# Tuning a minibinder against ribosomal protein bS20

A leucine surrounded by lysines and arginines is the most distinctive residue of this helical site on bS20, a protein of the bacterial small ribosomal subunit. The binder was an 89-residue miniprotein that met the site with two helices. All structures here were modeled, so the effects on binding are estimates that have not been tested at the bench.

Target: MAHSLSAQKRVRQNAKARLRNRARKSMVKTQVKRFEQMLASGDLNAAQEQLRLLTKKLDKVASTSTMHKNTASRMKSRLTRRLNALREKVS

Starting binder: GEEERLESLEKDERELLGFMKVWAREFVIVMGDLGALMKKFKEKAKEGMSEEERRKLKSQIRKTASDAGEGLSNYMEMAALLEQVREEM

Structure prediction before any mutation:
């Protein structure tokens, strides 16, 4: 018998967790790309709203052990500095 | 027991279906980005494009296509796991 029912459940849970983590990271990656496009176009209002949504996503992802809290914090800080740089440029 | 096993499998099924919905939405977004880049490439090619511009756009297209392929692969892995869950029910 290659697997017990308990072992099969553990394998299934590990695979599910791995795929969930990939999905969450991919969503963050896509949202960062959209934010960067909004910065490049100079659309401050769109970039501000996109950063708000991205911050909520980063906080949620960090709370789930998909991403370390320090990684999320560094990313939020970096993205905020980029928004502030745009804000100073257009004011 | 059997009831706990089925409850665990039903939970896995619900979560996998939810994740597959997320991936499907993500895939649509990435394919839209790819389409926009391909349209931009066609338009710039008509205008005449420097070698540097061409190389940059080709690189962006390849990267975006790679992201789409990765997403499709992840979707298909989730579908396979869902099939396994349903067979165990």
């Amino acid at each position: 018998m290659a697997h017990s029912l308990s072992a099969q459940k553990r394998v299934r849970q590990n695979a599910k967790a791995r795929l969930r983590n990939r999905a969450r990271k991919s969503m963050v990656k896509t949202q960062v790309k959209r934010f960067e496009q909004m910065l490049a176009s100079g659309d401050l209002n769109a970039a501000q709203e996109q950063l708000r949504l991205l911050t909520k996503k980063l906080d949620k992802v960090a709370s789930t052990s998909t991403m370390h809290k320090n990684t999320a914090s560094r990313m939020k800080s970096r993205l905020t500095r980029r928004l502030n740089a745009l804000r100073e440029k257009v004011s | 027991g059997e009831e706990e096993r089925l409850e665990s499998l039903e939970k896995d099924e619900r979560e996998l279906l939810g994740f597959m919905k997320v991936w499907a939405r993500e895939f649509v977004i990435v394919m839209g980005d790819l389409g926009a880049l391909m349209k931009k490439f066609k338009e710039k090619a008509k205008e005449g494009m420097s070698e540097e511009e061409r190389r940059k756009l080709k690189s962006q297209i390849r990267k975006t296509a790679s992201d789409a392929g990765e997403g499709l692969s992840n979707y298909m892995e989730m579908a396979a796991l869902l099939e396994q869950v349903r067979e165990e029910m």

Mutations always refer to the binder. Each set was made on, and compared with, the working design, meaning the best sequence up to that point.

## 1. E15R+K63M+D67N

E15 formed a salt bridge with target K16, K63 sat near target K29, and D67 paired with target K29 and K33. Together, the mutations left a weaker predicted binder and were dropped. No reliable pose emerged. Losing two acids opposite lysines probably hurt, though no single mutation can be blamed.

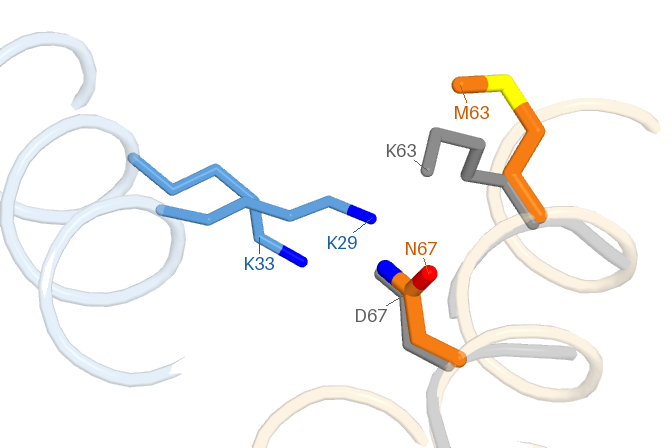
D67N and K63M overlaid on the earlier pose near target K29 and K33, with old side chains gray, new ones orange and target residues blue. These views use one predicted model apiece and draw its polar contacts as dashes; the text follows the consensus of the predictions, so the two can differ.

## 2. D12E+I29E+M78L

D12 contacted target R12, Q13 and K16, I29 grazed target T30 and R34, and M78 rested on target L19. The predicted effect on affinity was beneficial, and this became the working design. E12 kept the R12 salt bridge and traded its other partners for target K9, E29 paired with R34, and L78 stayed on L19. The new charge pair may have helped, but its share was not isolated.

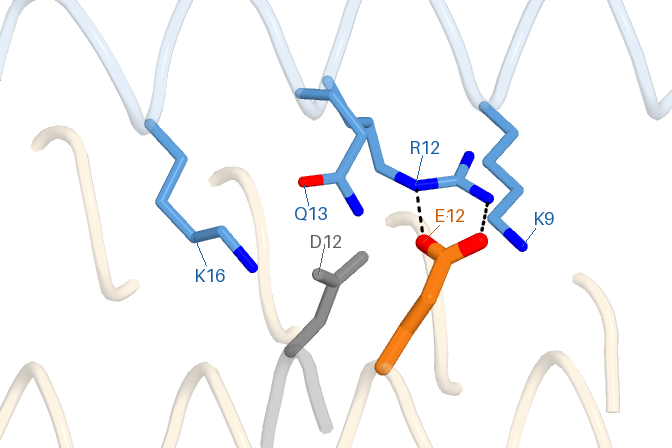
D12E with target K9, R12, Q13 and K16.

## 3. Q84F

Q84 only brushed target R12. The outcome for predicted binding was a large decline, and the complex could not be modeled confidently. Such a marginal contact does not explain the loss.

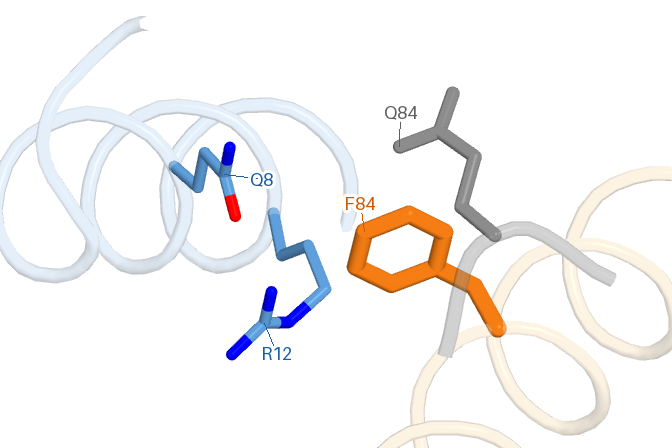
Q84F beside target Q8 and R12.

## 4. W23T

W23 lay against target R22, A23 and S26. Threonine left an about equally good predicted binder and was not adopted. T23 made no stable contact, and binder E26 lost its hydrogen bonds to target S26 and T30. Binder F19 gained packing on target A23, perhaps compensating.

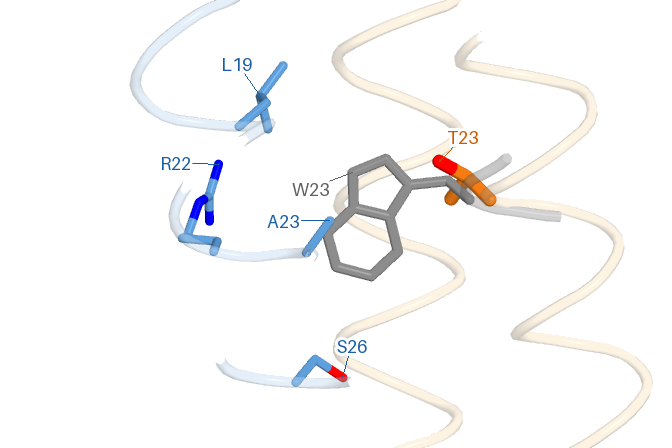
W23T with target L19, R22, A23 and S26.

## 5. S8R+D67N+N74Y

S8 hydrogen-bonded to target K9, D67 paired with target K29 and K33, and N74 touched target L19 while hydrogen-bonding to R22. The expected effect on affinity was strongly detrimental, with no trustworthy pose. A more positive binder plausibly suited this basic site poorly, although the bulky tyrosine could also have been responsible.

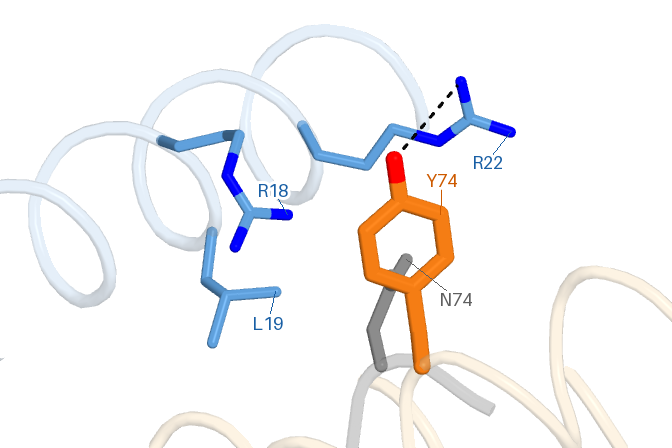
N74Y near target R18, L19 and R22.

## 6. E26D

E26 hydrogen-bonded to target S26 and T30 and leaned on M27. With aspartate, modeled binding declined. D26 kept those hydrogen bonds but lost the M27 packing, suggesting that glutamate's extra methylene supplied useful nonpolar contact.

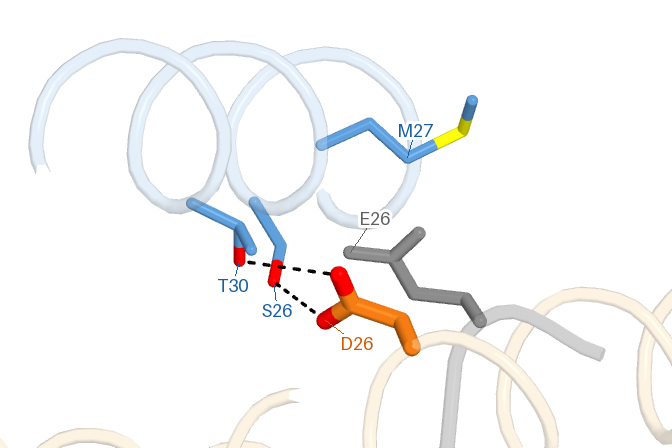
E26D with target S26, M27 and T30.

## 7. E77F

E77 packed against target L19 and formed a salt bridge with R22. Phenylalanine left a far weaker predicted binder that could not be placed reliably. A ring can cover a leucine, but it probably could not make up for the lost charge pair.

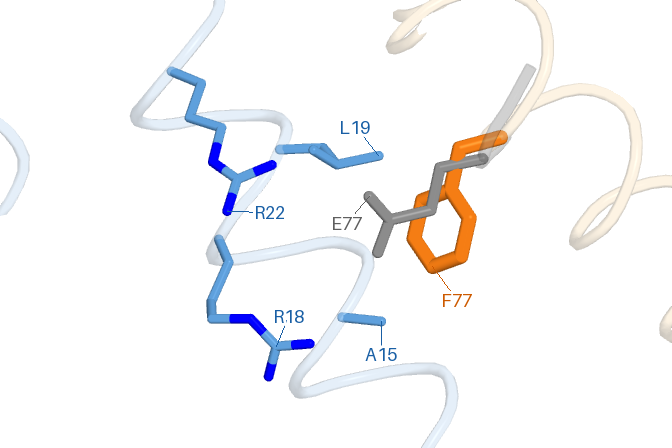
E77F among target A15, R18, L19 and R22.

## 8. F19W

Binder F19 rested on target K16, L19 and R20. The computed effect on affinity was strongly beneficial, and F19W joined the working design. W19 packed against target R20 and A23, while binder E12 gained target Q13 and K16 as partners and binder L16 also reached K16. The larger indole likely fitted well over the arginine's aliphatic stem and the small alanine.

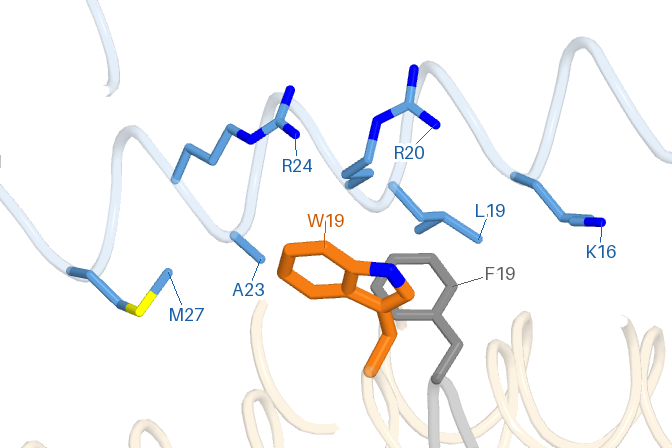
F19W with target K16, L19, R20, A23, R24 and M27.

## 9. W23D

W23 now hydrogen-bonded to the backbone of target L19, besides covering R22, A23 and S26. The outcome was a steep decline in predicted binding, without a dependable pose. Since threonine had been tolerated earlier, the cost of partly burying a charge near A23 seems a likelier cause than loss of the ring alone.

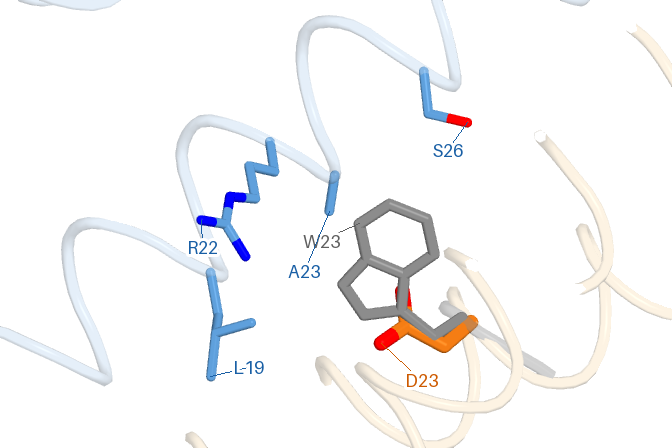
W23D overlaid on the earlier pose, with target L19, R22, A23 and S26.

## 10. W23T

Threonine replaced that same tryptophan, with its packing and backbone hydrogen bond, this time with W19 in the binder. It left predicted binding about equally good, and W23 stayed. T23 only grazed target A23, but binder S8 regained target K9 and binder D67 regained target K33, possibly offsetting the loss.

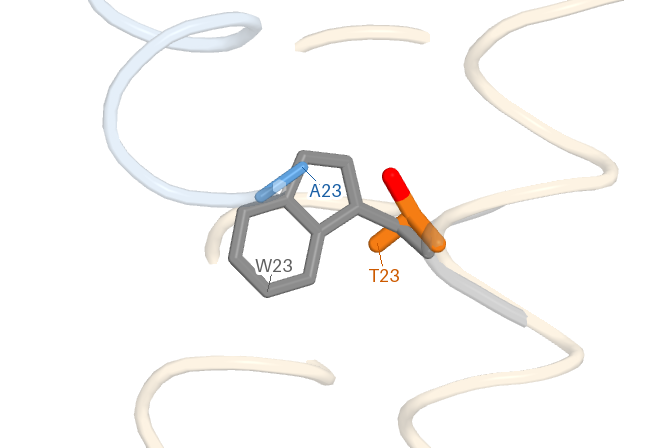
W23T beside target A23, with the old binder overlaid on the new pose.

## 11. E29R

Binder E29 touched target T30 and paired with R34. The predicted effect of reversing its charge was strongly detrimental. R29 hydrogen-bonded to T30 but sat near target K33, and binder D33 also lost its salt bridge to R34. Repulsion and lost charge pairs probably outweighed the new hydrogen bond.

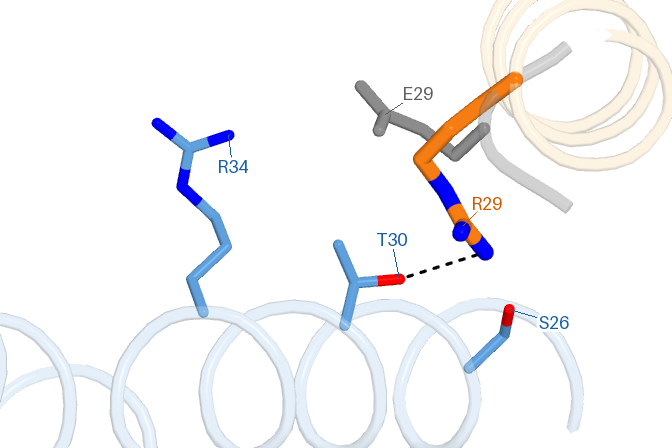
E29R with target S26, T30 and R34.

## 12. L81Q

L81 nestled against target R12, A15 and K16. Modeled binding declined sharply, and no convincing pose was found. An alanine flanked by the stems of basic side chains makes a nonpolar patch, which likely suited leucine better than a polar amide.

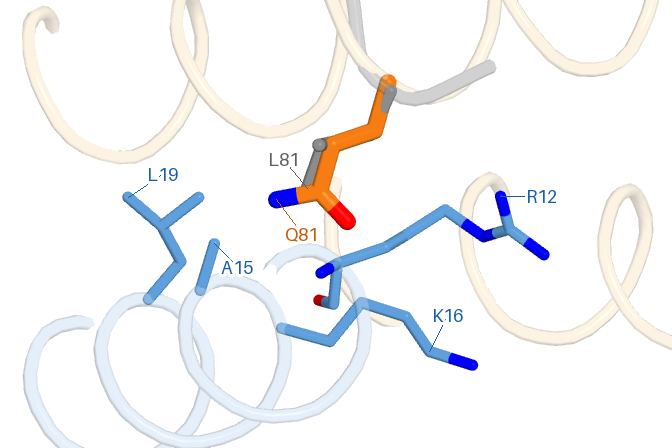
L81Q overlaid on the earlier pose, with target R12, A15, K16 and L19.

## 13. V85E

V85 packed against target R12. Glutamate left a weaker predicted binder. E85 hardly reached the arginine, and binder E12 lost its bonds to target R12 and Q13. With binder E12 and E88 already nearby, another acid apparently offered less than the valine's packing.

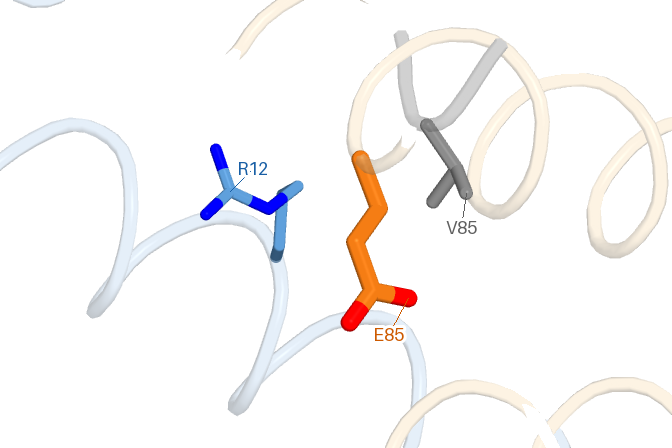
V85E beside target R12.

## 14. E15L

E15 formed a salt bridge with target K16. The expected effect on affinity was strongly detrimental. L15 found no lasting target contact, which suggests that this position contributed through its charge.

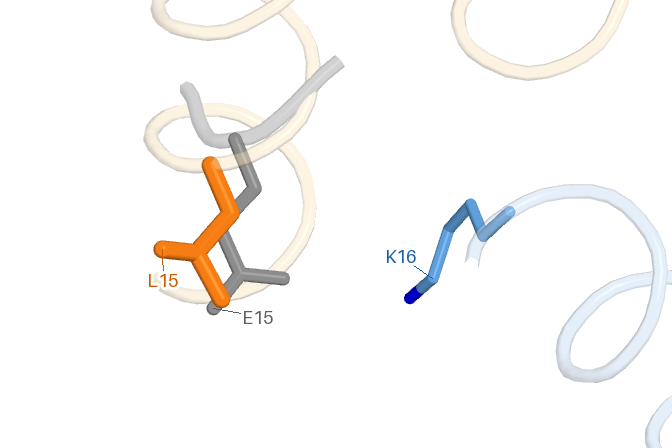
E15L beside target K16.

## 15. N74Y

N74, which touched target L19 and hydrogen-bonded to R22, was now mutated alone. The outcome was a large decline in predicted binding. Y74 packed against both residues but lost the hydrogen bond, and binder E12 lost its salt bridge to target K16. Extra bulk seemed a poor substitute for a small polar partner to the arginine.

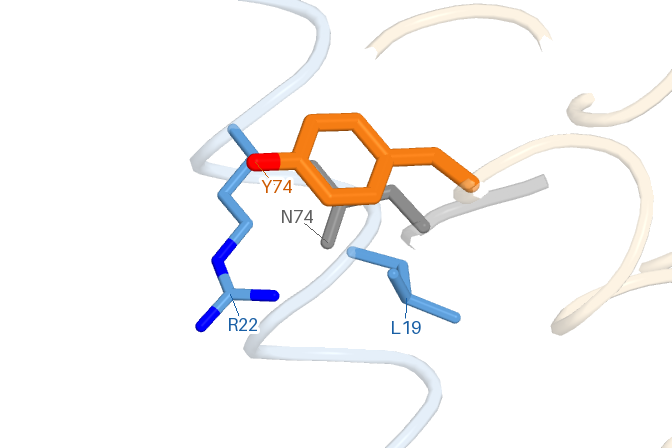
N74Y with target L19 and R22.

## 16. L9E+W23Q+D67W

L9 skimmed target R12, W23 contacted target L19, R22, A23 and S26, and D67 paired with target K29. The combination left a much weaker predicted binder. E9 made no stable contact, Q23 only brushed A23, and W67 lay on target K29 and T30 with a hydrogen bond to S26. The lost salt bridge may have mattered, but the three effects cannot be separated.

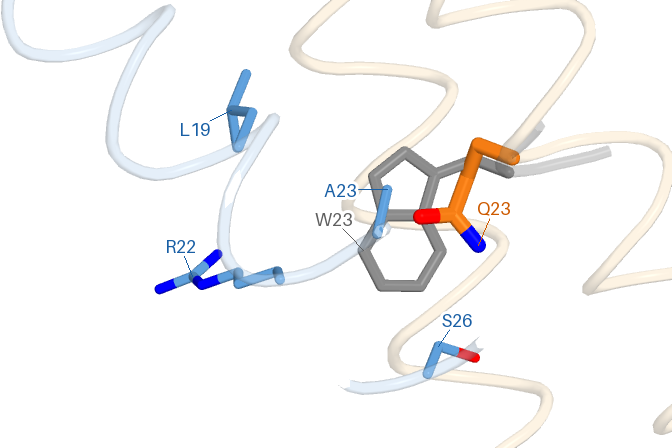
W23Q with target L19, R22, A23 and S26.

## 17. W23M+E77I+V85Y

W23 covered the patch around target A23, E77 touched target L19 and paired with R18, and V85 rested on target R12. The computed effect on affinity was strongly detrimental, and the pose was uncertain. Removing the acid at 77 is a plausible cause given design 7, though either other mutation could have contributed.

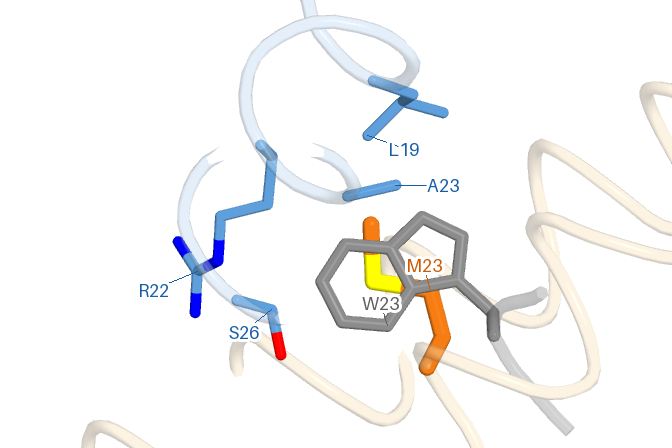
W23M with target L19, R22, A23 and S26.

## 18. K63S

K63 held its positive charge close to target K29. The outcome for predicted binding was an improvement, and K63S was kept. S63 hydrogen-bonded to target K33, including through backbone, and binder D33 gained packing on target R34. Serine probably helped by removing repulsion while offering a lysine a neutral partner.

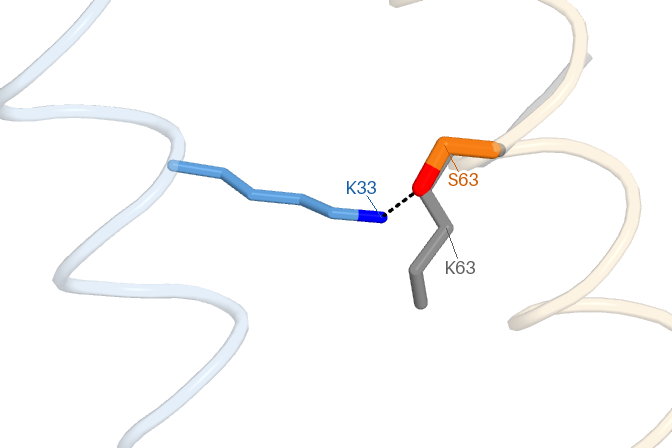
K63S beside target K33, with the old binder overlaid on the new pose.

## The final design and what the target wants

Design 18 was the best overall, carrying D12E+F19W+I29E+K63S+M78L. It was predicted to bind far better than the start, with a confidently modeled interface.

Final binder: GEEERLESLEKEERELLGWMKVWAREFVEVMGDLGALMKKFKEKAKEGMSEEERRKLKSQIRSTASDAGEGLSNYMELAALLEQVREEM

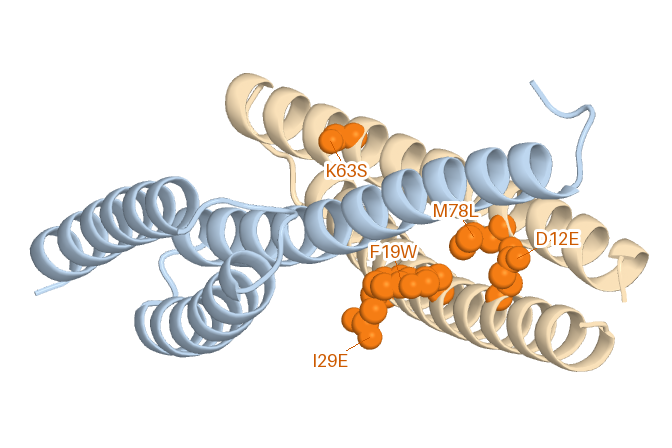
The whole final complex, with the target pale blue, the binder pale orange and side chains that differ from the start as orange spheres.

The predictions favor well-placed acids along this basic helix. Binder E15 faced target K16, E29 faced R34, and E77 faced R18 and R22, and replacing any of these acids alone was very costly. Binder E12, D33, D67 and E88 formed further salt bridges, though none was tested individually.

Between the charges, the models favor fitted packing: tryptophan at binder position 19 over target R20 and A23, leucine at 81 against target A15, and valine at 85 on target R12. The central target L19 was covered by binder N74, E77 and L78. For hydrogen bonding, they favor glutamate over the shorter aspartate at binder position 26, asparagine at 74 and serine at 63. Position 23 accepted tryptophan or threonine, despite their very different contacts.

The predictions argue against positive charges at binder positions 29 and 63, aspartate at 23, polar replacements at 81 and 85, and the aromatic rings tried at 74, 77 and 84. Even on so positive a target, an added acid was disfavored where it displaced packing without gaining a partner.